Scientist: The target is the bacterial vanillate O-demethylase oxidoreductase VanB.

Target sequence: MKHTIIKQIEIAAPVSKVWRALTDHRQFGEWFHAKIDSPFVVGGTSTGSVNCSGCESHEWKVIIEKMEPETYFAYRWHPFGVDDKRDFAQGRATLVEFRLTPIATGTLLQVTESGFEHLPDDRRDEAFRMNTGGWEMQLENIARYAAENR

Starting minibinder: MKVEKTRKEIIAVASKYIGGLGFLWVKQSLLKSMSPDSTKVFDLDNDEFESDLDEVVYEALKRYYEEEQ

All structures and binding outcomes here come from computation, not measurement.

The binder's Trp25, in helix 2, lies against the target's Met130, Gly133, Gly134 and Met137. Does mutating it to Asn raise predicted binding?

Colleague: It doesn't; it lowers it. No reliable bound arrangement emerges. The target's glycines probably leave a shallow surface that a broad ring covers better than a small amide.

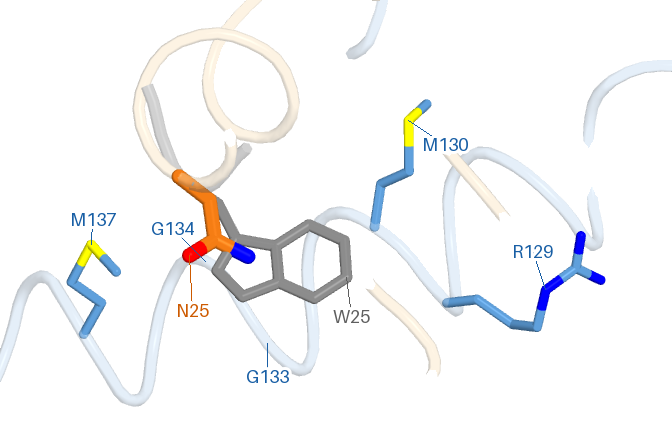
Trp25 to Asn, with the old side chain gray, the new one orange, and target residues including Met130, Gly134 and Met137 blue. Dashes in these pictures mark polar contacts in a single prediction; some don't hold up in repeat predictions, and the text doesn't count them.

Scientist: The binder's Gly20 grazes the target's Val50 and His58, and Leu24 rests on its Phe32, His33 and Val50. Does combining Gly20 to Glu, Leu24 to Ile and Trp25 to Ile help or hurt?

Colleague: It hurts badly in the prediction, leaving the binder's placement uncertain. Crowding at the loop or losing the ring could be responsible, but the effects can't be separated.

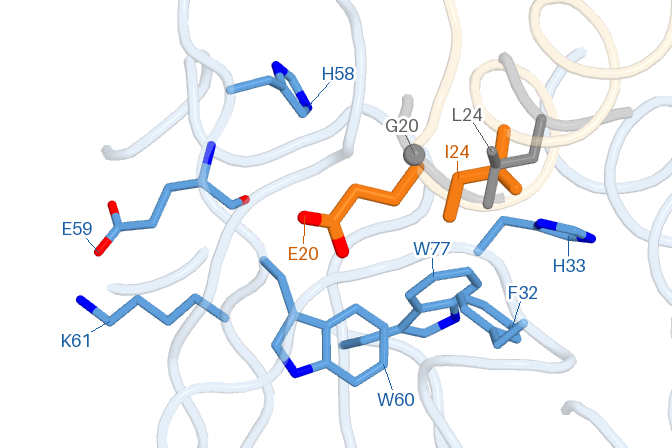
Leu24 to Ile and Gly20 to Glu, with the target's Phe32, His33, His58 and Trp77.

Scientist: The binder's Lys27 hardly reaches the target's Asn51 and Cys52. Following Lys27 to Gln, how does the variant compare with the parent sequence?

Colleague: It is predicted to bind better and becomes the parent sequence. Gln27 hydrogen-bonds to the target's backbone at Asn51 and Ser53 and nestles against Cys52 and Ser53. Its amide seems well matched to that loop.

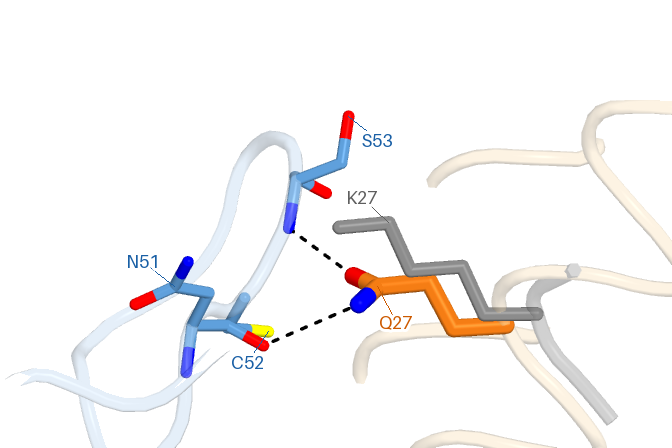
Lys27 to Gln, with the target's Asn51, Cys52 and Ser53.

Scientist: The binder's Phe23 sits on the target's Val50 and Cys52. Is Phe23 to Trp better, worse or a tie?

Colleague: Worse, as modelled, so Phe stays. Trp contacts the target's Cys52, Cys55 and His58 but leaves Val50, suggesting that the larger ring sits less well in this sequence.

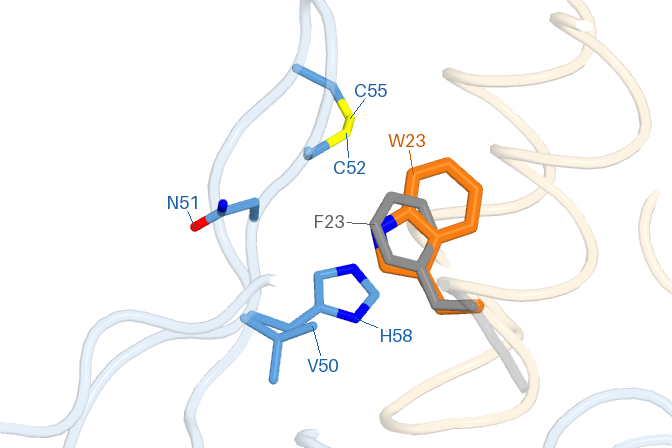
Phe23 to Trp, with the target's Val50, Cys52, Cys55 and His58.

Scientist: The binder's Tyr64, in helix 3, has no lasting contact with the target. Where does Tyr64 to Ala stand?

Colleague: Level with the parent sequence in predicted binding, and it isn't kept. Ala makes no consistent contact either, so this position probably contributes little.

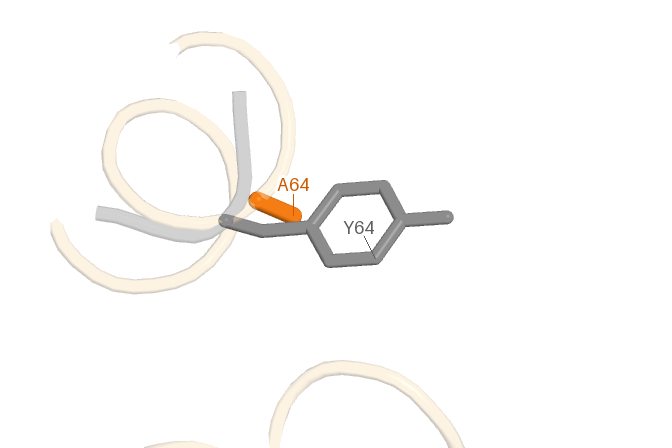
Tyr64 to Ala, with no target residue close enough to draw.

Scientist: Does Leu24 to Ile alone, against the target's Phe32, His33 and Val50, raise binding?

Colleague: It doesn't; computed binding is flat, and Leu stays. Ile meets the same residues, so this patch apparently accepts either hydrophobic shape.

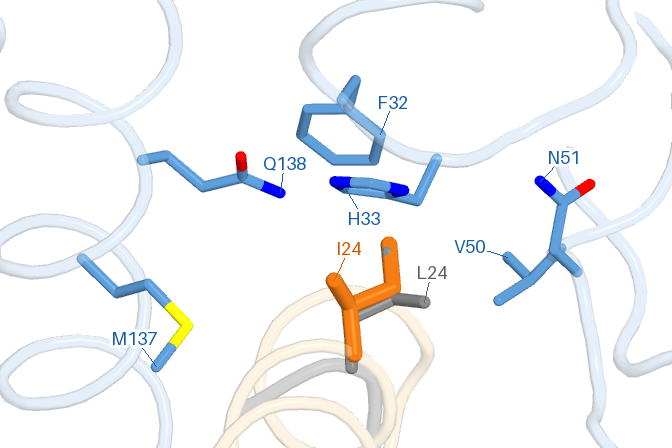
Leu24 to Ile, with the target's Phe32, His33 and Val50.

Scientist: The binder's Ala12, in helix 1, just brushes the target's Cys55. Does Ala12 to Leu help or hurt?

Colleague: Neither, by prediction, so Ala remains. Leu rests more fully on Cys55, but that extra contact seems to add little.

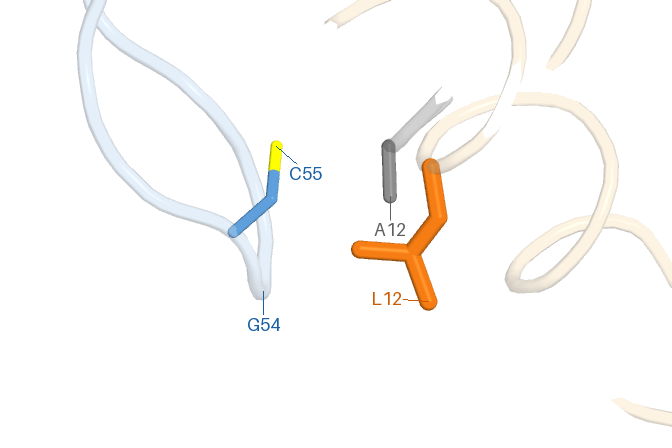
Ala12 to Leu, with the target's Gly54 and Cys55.

Scientist: The binder's Gly20 lightly touches the target's Val50, Trp77 and Pro79, Gly22 its Met130 and Asn131, and Glu59 its Glu126. Following Gly20 to Tyr, Gly22 to Lys and Glu59 to Gln, how does binding compare?

Colleague: It is predicted to be far worse, with no dependable docking position. The glycines may allow a close approach or a tight turn into helix 2, though no single mutation can be blamed.

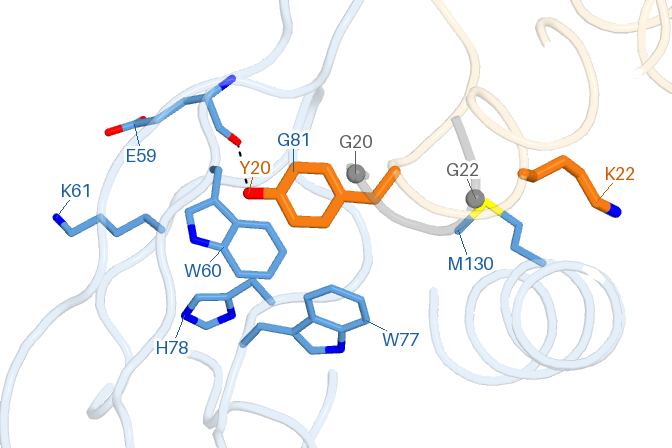
Gly20 to Tyr and Gly22 to Lys, with the target's Trp60, Trp77 and Met130.

Scientist: The binder's Leu21 sits among the target's Phe32, Trp77, Asn131, Gly134, Trp135 and Gln138. How would you tag Leu21 to Val with Trp25 to Phe and Glu59 to Ser: better, worse or tie?

Colleague: A predicted tie, so none is kept. Val fits the same pocket, Phe covers the target's Gly133, Gly134 and Met137 without Met130, and Ser skims its Glu126. Preserving hydrophobic and aromatic character may be enough.

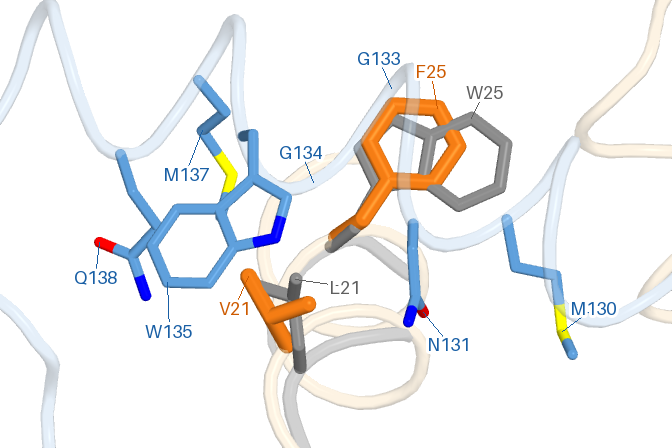
Leu21 to Val and Trp25 to Phe, with the target's Gly134, Trp135 and Met137.

Scientist: The binder's Ile10 makes no regular contact, while Trp25 covers the target's helix and Gln27 bonds to its loop. Where does combining Ile10 to Leu, Trp25 to Tyr and Gln27 to Lys leave us?

Colleague: Behind the parent sequence, as computed. Leu10 stays uninvolved, Tyr25 keeps the contacts Phe made, and Lys27 loses the backbone hydrogen bonds. That reversal probably contributes, since Gln alone beat Lys.

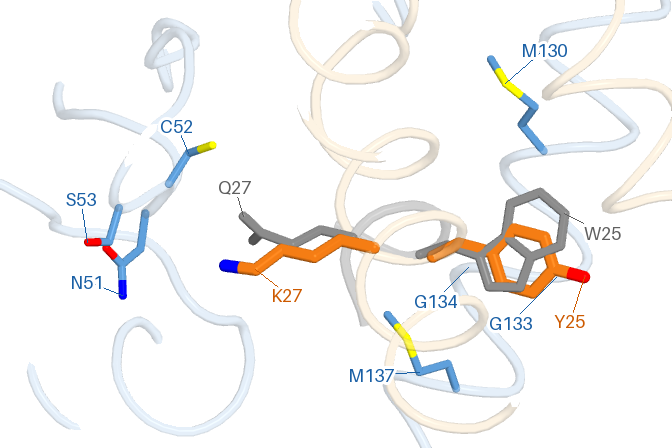
Trp25 to Tyr and Gln27 to Lys, with the target's Asn51, Ser53, Gly134 and Met137.

Scientist: The binder's Ala12 grazes the target's Cys55, Gly19 shares a backbone hydrogen bond with its Pro79, and Val56 leans on its Met130. Do Ala12 to Asn, Gly19 to Ile and Val56 to Ala together raise binding?

Colleague: They do in the prediction, and all three enter the parent sequence. Ile19 reaches from the binder's loop to the target's His58, Pro79, Phe80 and Gly81, while Asn12 and Ala56 keep the earlier contacts. Added hydrophobic burial is a plausible cause, though this variant doesn't isolate it.

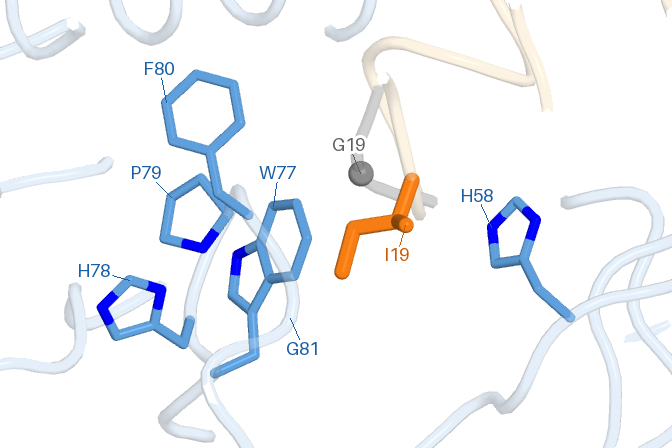
Gly19 to Ile, with the target's His58, Pro79, Phe80 and Gly81.

Scientist: The binder's Leu31 only skims the target's Ser53. Does Leu31 to Val help or hurt?

Colleague: It hurts predicted binding greatly, and no convincing complex forms. So slight a contact doesn't explain that. Perhaps Val, which branches close to the backbone, unsettles helix 2.

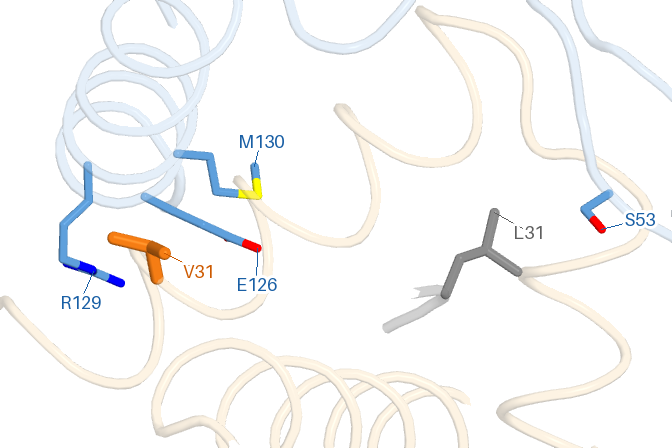
Leu31 to Val, laid onto the parent sequence's pose, with the target's Ser53, Glu126, Arg129 and Met130.

Scientist: The binder's Gln27 still bonds to the target's backbone at Asn51 and Ser53. Following Gln27 to Val, how does the variant compare?

Colleague: It is expected to bind worse than the parent sequence. Val holds no persistent contact, and its side chain cannot hydrogen-bond, which again points to the amide's value.

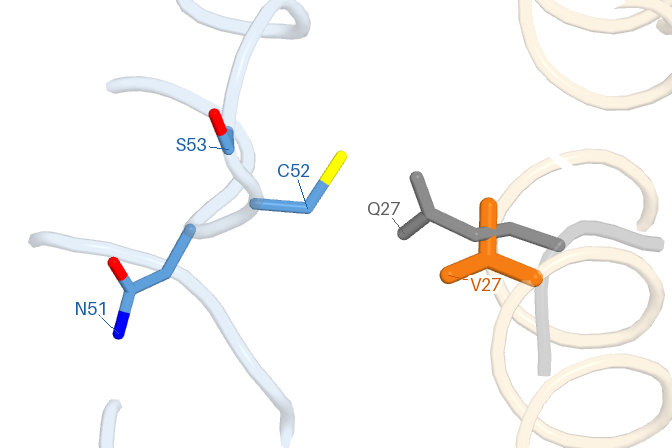
Gln27 to Val, with the target's Asn51, Cys52 and Ser53.

Scientist: The binder's Ile19 lies on the target's Phe80 loop, Leu21 fills its aromatic pocket, and Glu55 forms a salt bridge with its Arg129. Is Ile19 to Leu with Leu21 to Gln and Glu55 to Ser better, worse or a tie?

Colleague: Worse, by prediction. Leu19 loses the target's Pro79, and Ser55 gives up the salt bridge. Gln21 hydrogen-bonds to the target's Gln138 and Gly134 backbone, but burying an amide among aromatic rings may cost more than those bonds repay. Any of the three could contribute.

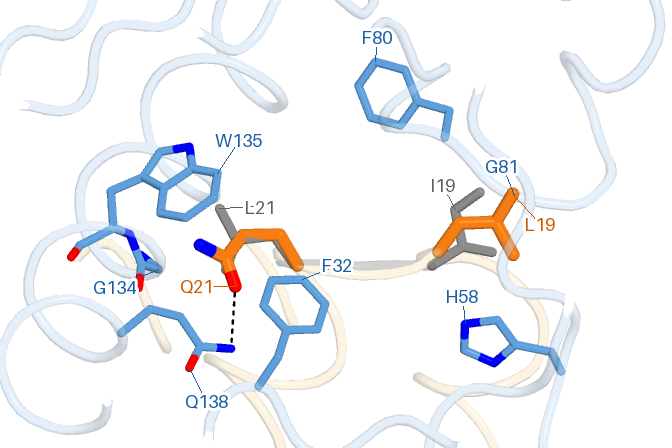
Leu21 to Gln and Ile19 to Leu, with the target's Phe32, Phe80, Trp135 and Gln138.

Scientist: The binder's Phe23 now rests on the target's Cys52 and His58. Where does Phe23 to Trp stand against the current parent sequence?

Colleague: Far ahead in predicted binding, and it is kept. Trp spans the target's Val50, Asn51, Cys52 and His58 and hydrogen-bonds to His58. The same mutation lost before binder positions 12, 19 and 56 changed, so those changes probably let the ring settle differently.

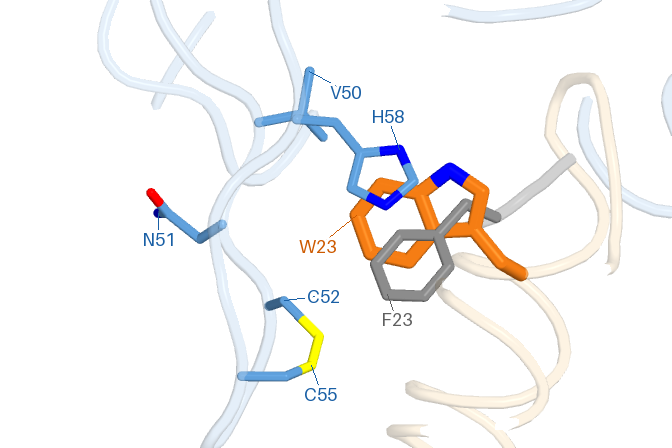
Phe23 to Trp, with the target's Val50, Asn51, Cys52 and His58.

Scientist: The binder's Ile19 now meets the target's Phe80, Arg123, Glu126 and Ala127. Does Ile19 to Gly raise binding?

Colleague: It doesn't; modelled binding falls sharply. Gly merely brushes the target's His58, Pro79 and Phe80, and the binder's Trp23 loses its hydrogen bond to His58. Ile19 appears both to bury surface and to help position Trp23.

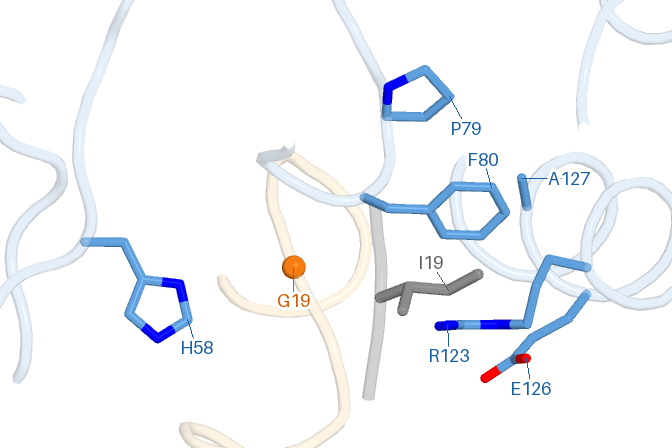
Ile19 to Gly, with the target's Phe80, Arg123, Glu126 and Ala127.

Scientist: The binder's Asn12 grazes the target's Cys55, Gln27 holds its Asn51 and Ser53, and Ser29 has no stable partner. Does combining Asn12 to Glu, Gln27 to Val and Ser29 to Glu help or hurt?

Colleague: It hurts, as predicted. Glu12 scarcely reaches the target's Gly54, and Glu29 stays unengaged. Val27 touches the target's Cys52 and Cys55 without the backbone hydrogen bonds, a likely contributor given that Val also lost alone.

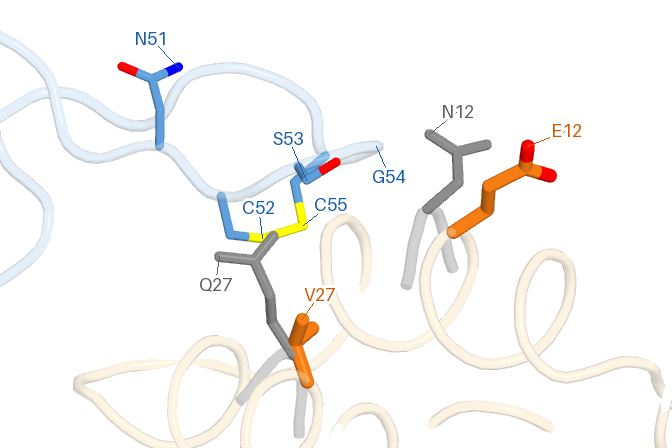
Gln27 to Val and Asn12 to Glu, with the target's Asn51 through Cys55.

Scientist: Which design is best overall?

Colleague: The one carrying Ala12 to Asn, Gly19 to Ile, Phe23 to Trp, Lys27 to Gln and Val56 to Ala. It is predicted to bind far better than the start, with a confidently modelled interface.

Final sequence: MKVEKTRKEIINVASKYIIGLGWLWVQQSLLKSMSPDSTKVFDLDNDEFESDLDEAVYEALKRYYEEEQ

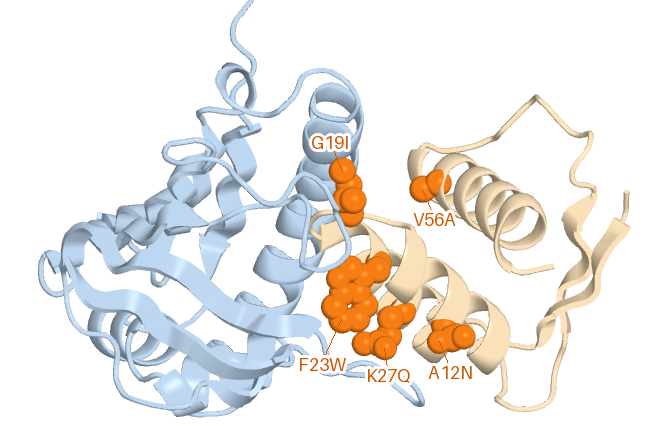
The final complex, with the target pale blue, the binder pale orange and side chains that differ from the start as orange spheres.

Scientist: What does this target want from a binder?

Colleague: The predictions favor an interface built on the binder's helix 2 and the loop before it. They favor Ile19 against the target's Phe80, a hydrophobic residue at 21 among its Phe32, Trp77 and Trp135, Leu or Ile at 24, and an aromatic ring at 25 over its Gly133 and Met137. Gln27 supplies hydrogen bonds to the target's loop backbone. Trp23 is favored against the target's His58, but only in the sequence carrying Asn12, Ile19 and Ala56.

In the binder, they argue against Gly at 19, Asn at 25, Lys or Val at 27, and Val at 31. Large residues at 20 and 22 and a polar one at 21 also look risky, though those appear only in combined mutations.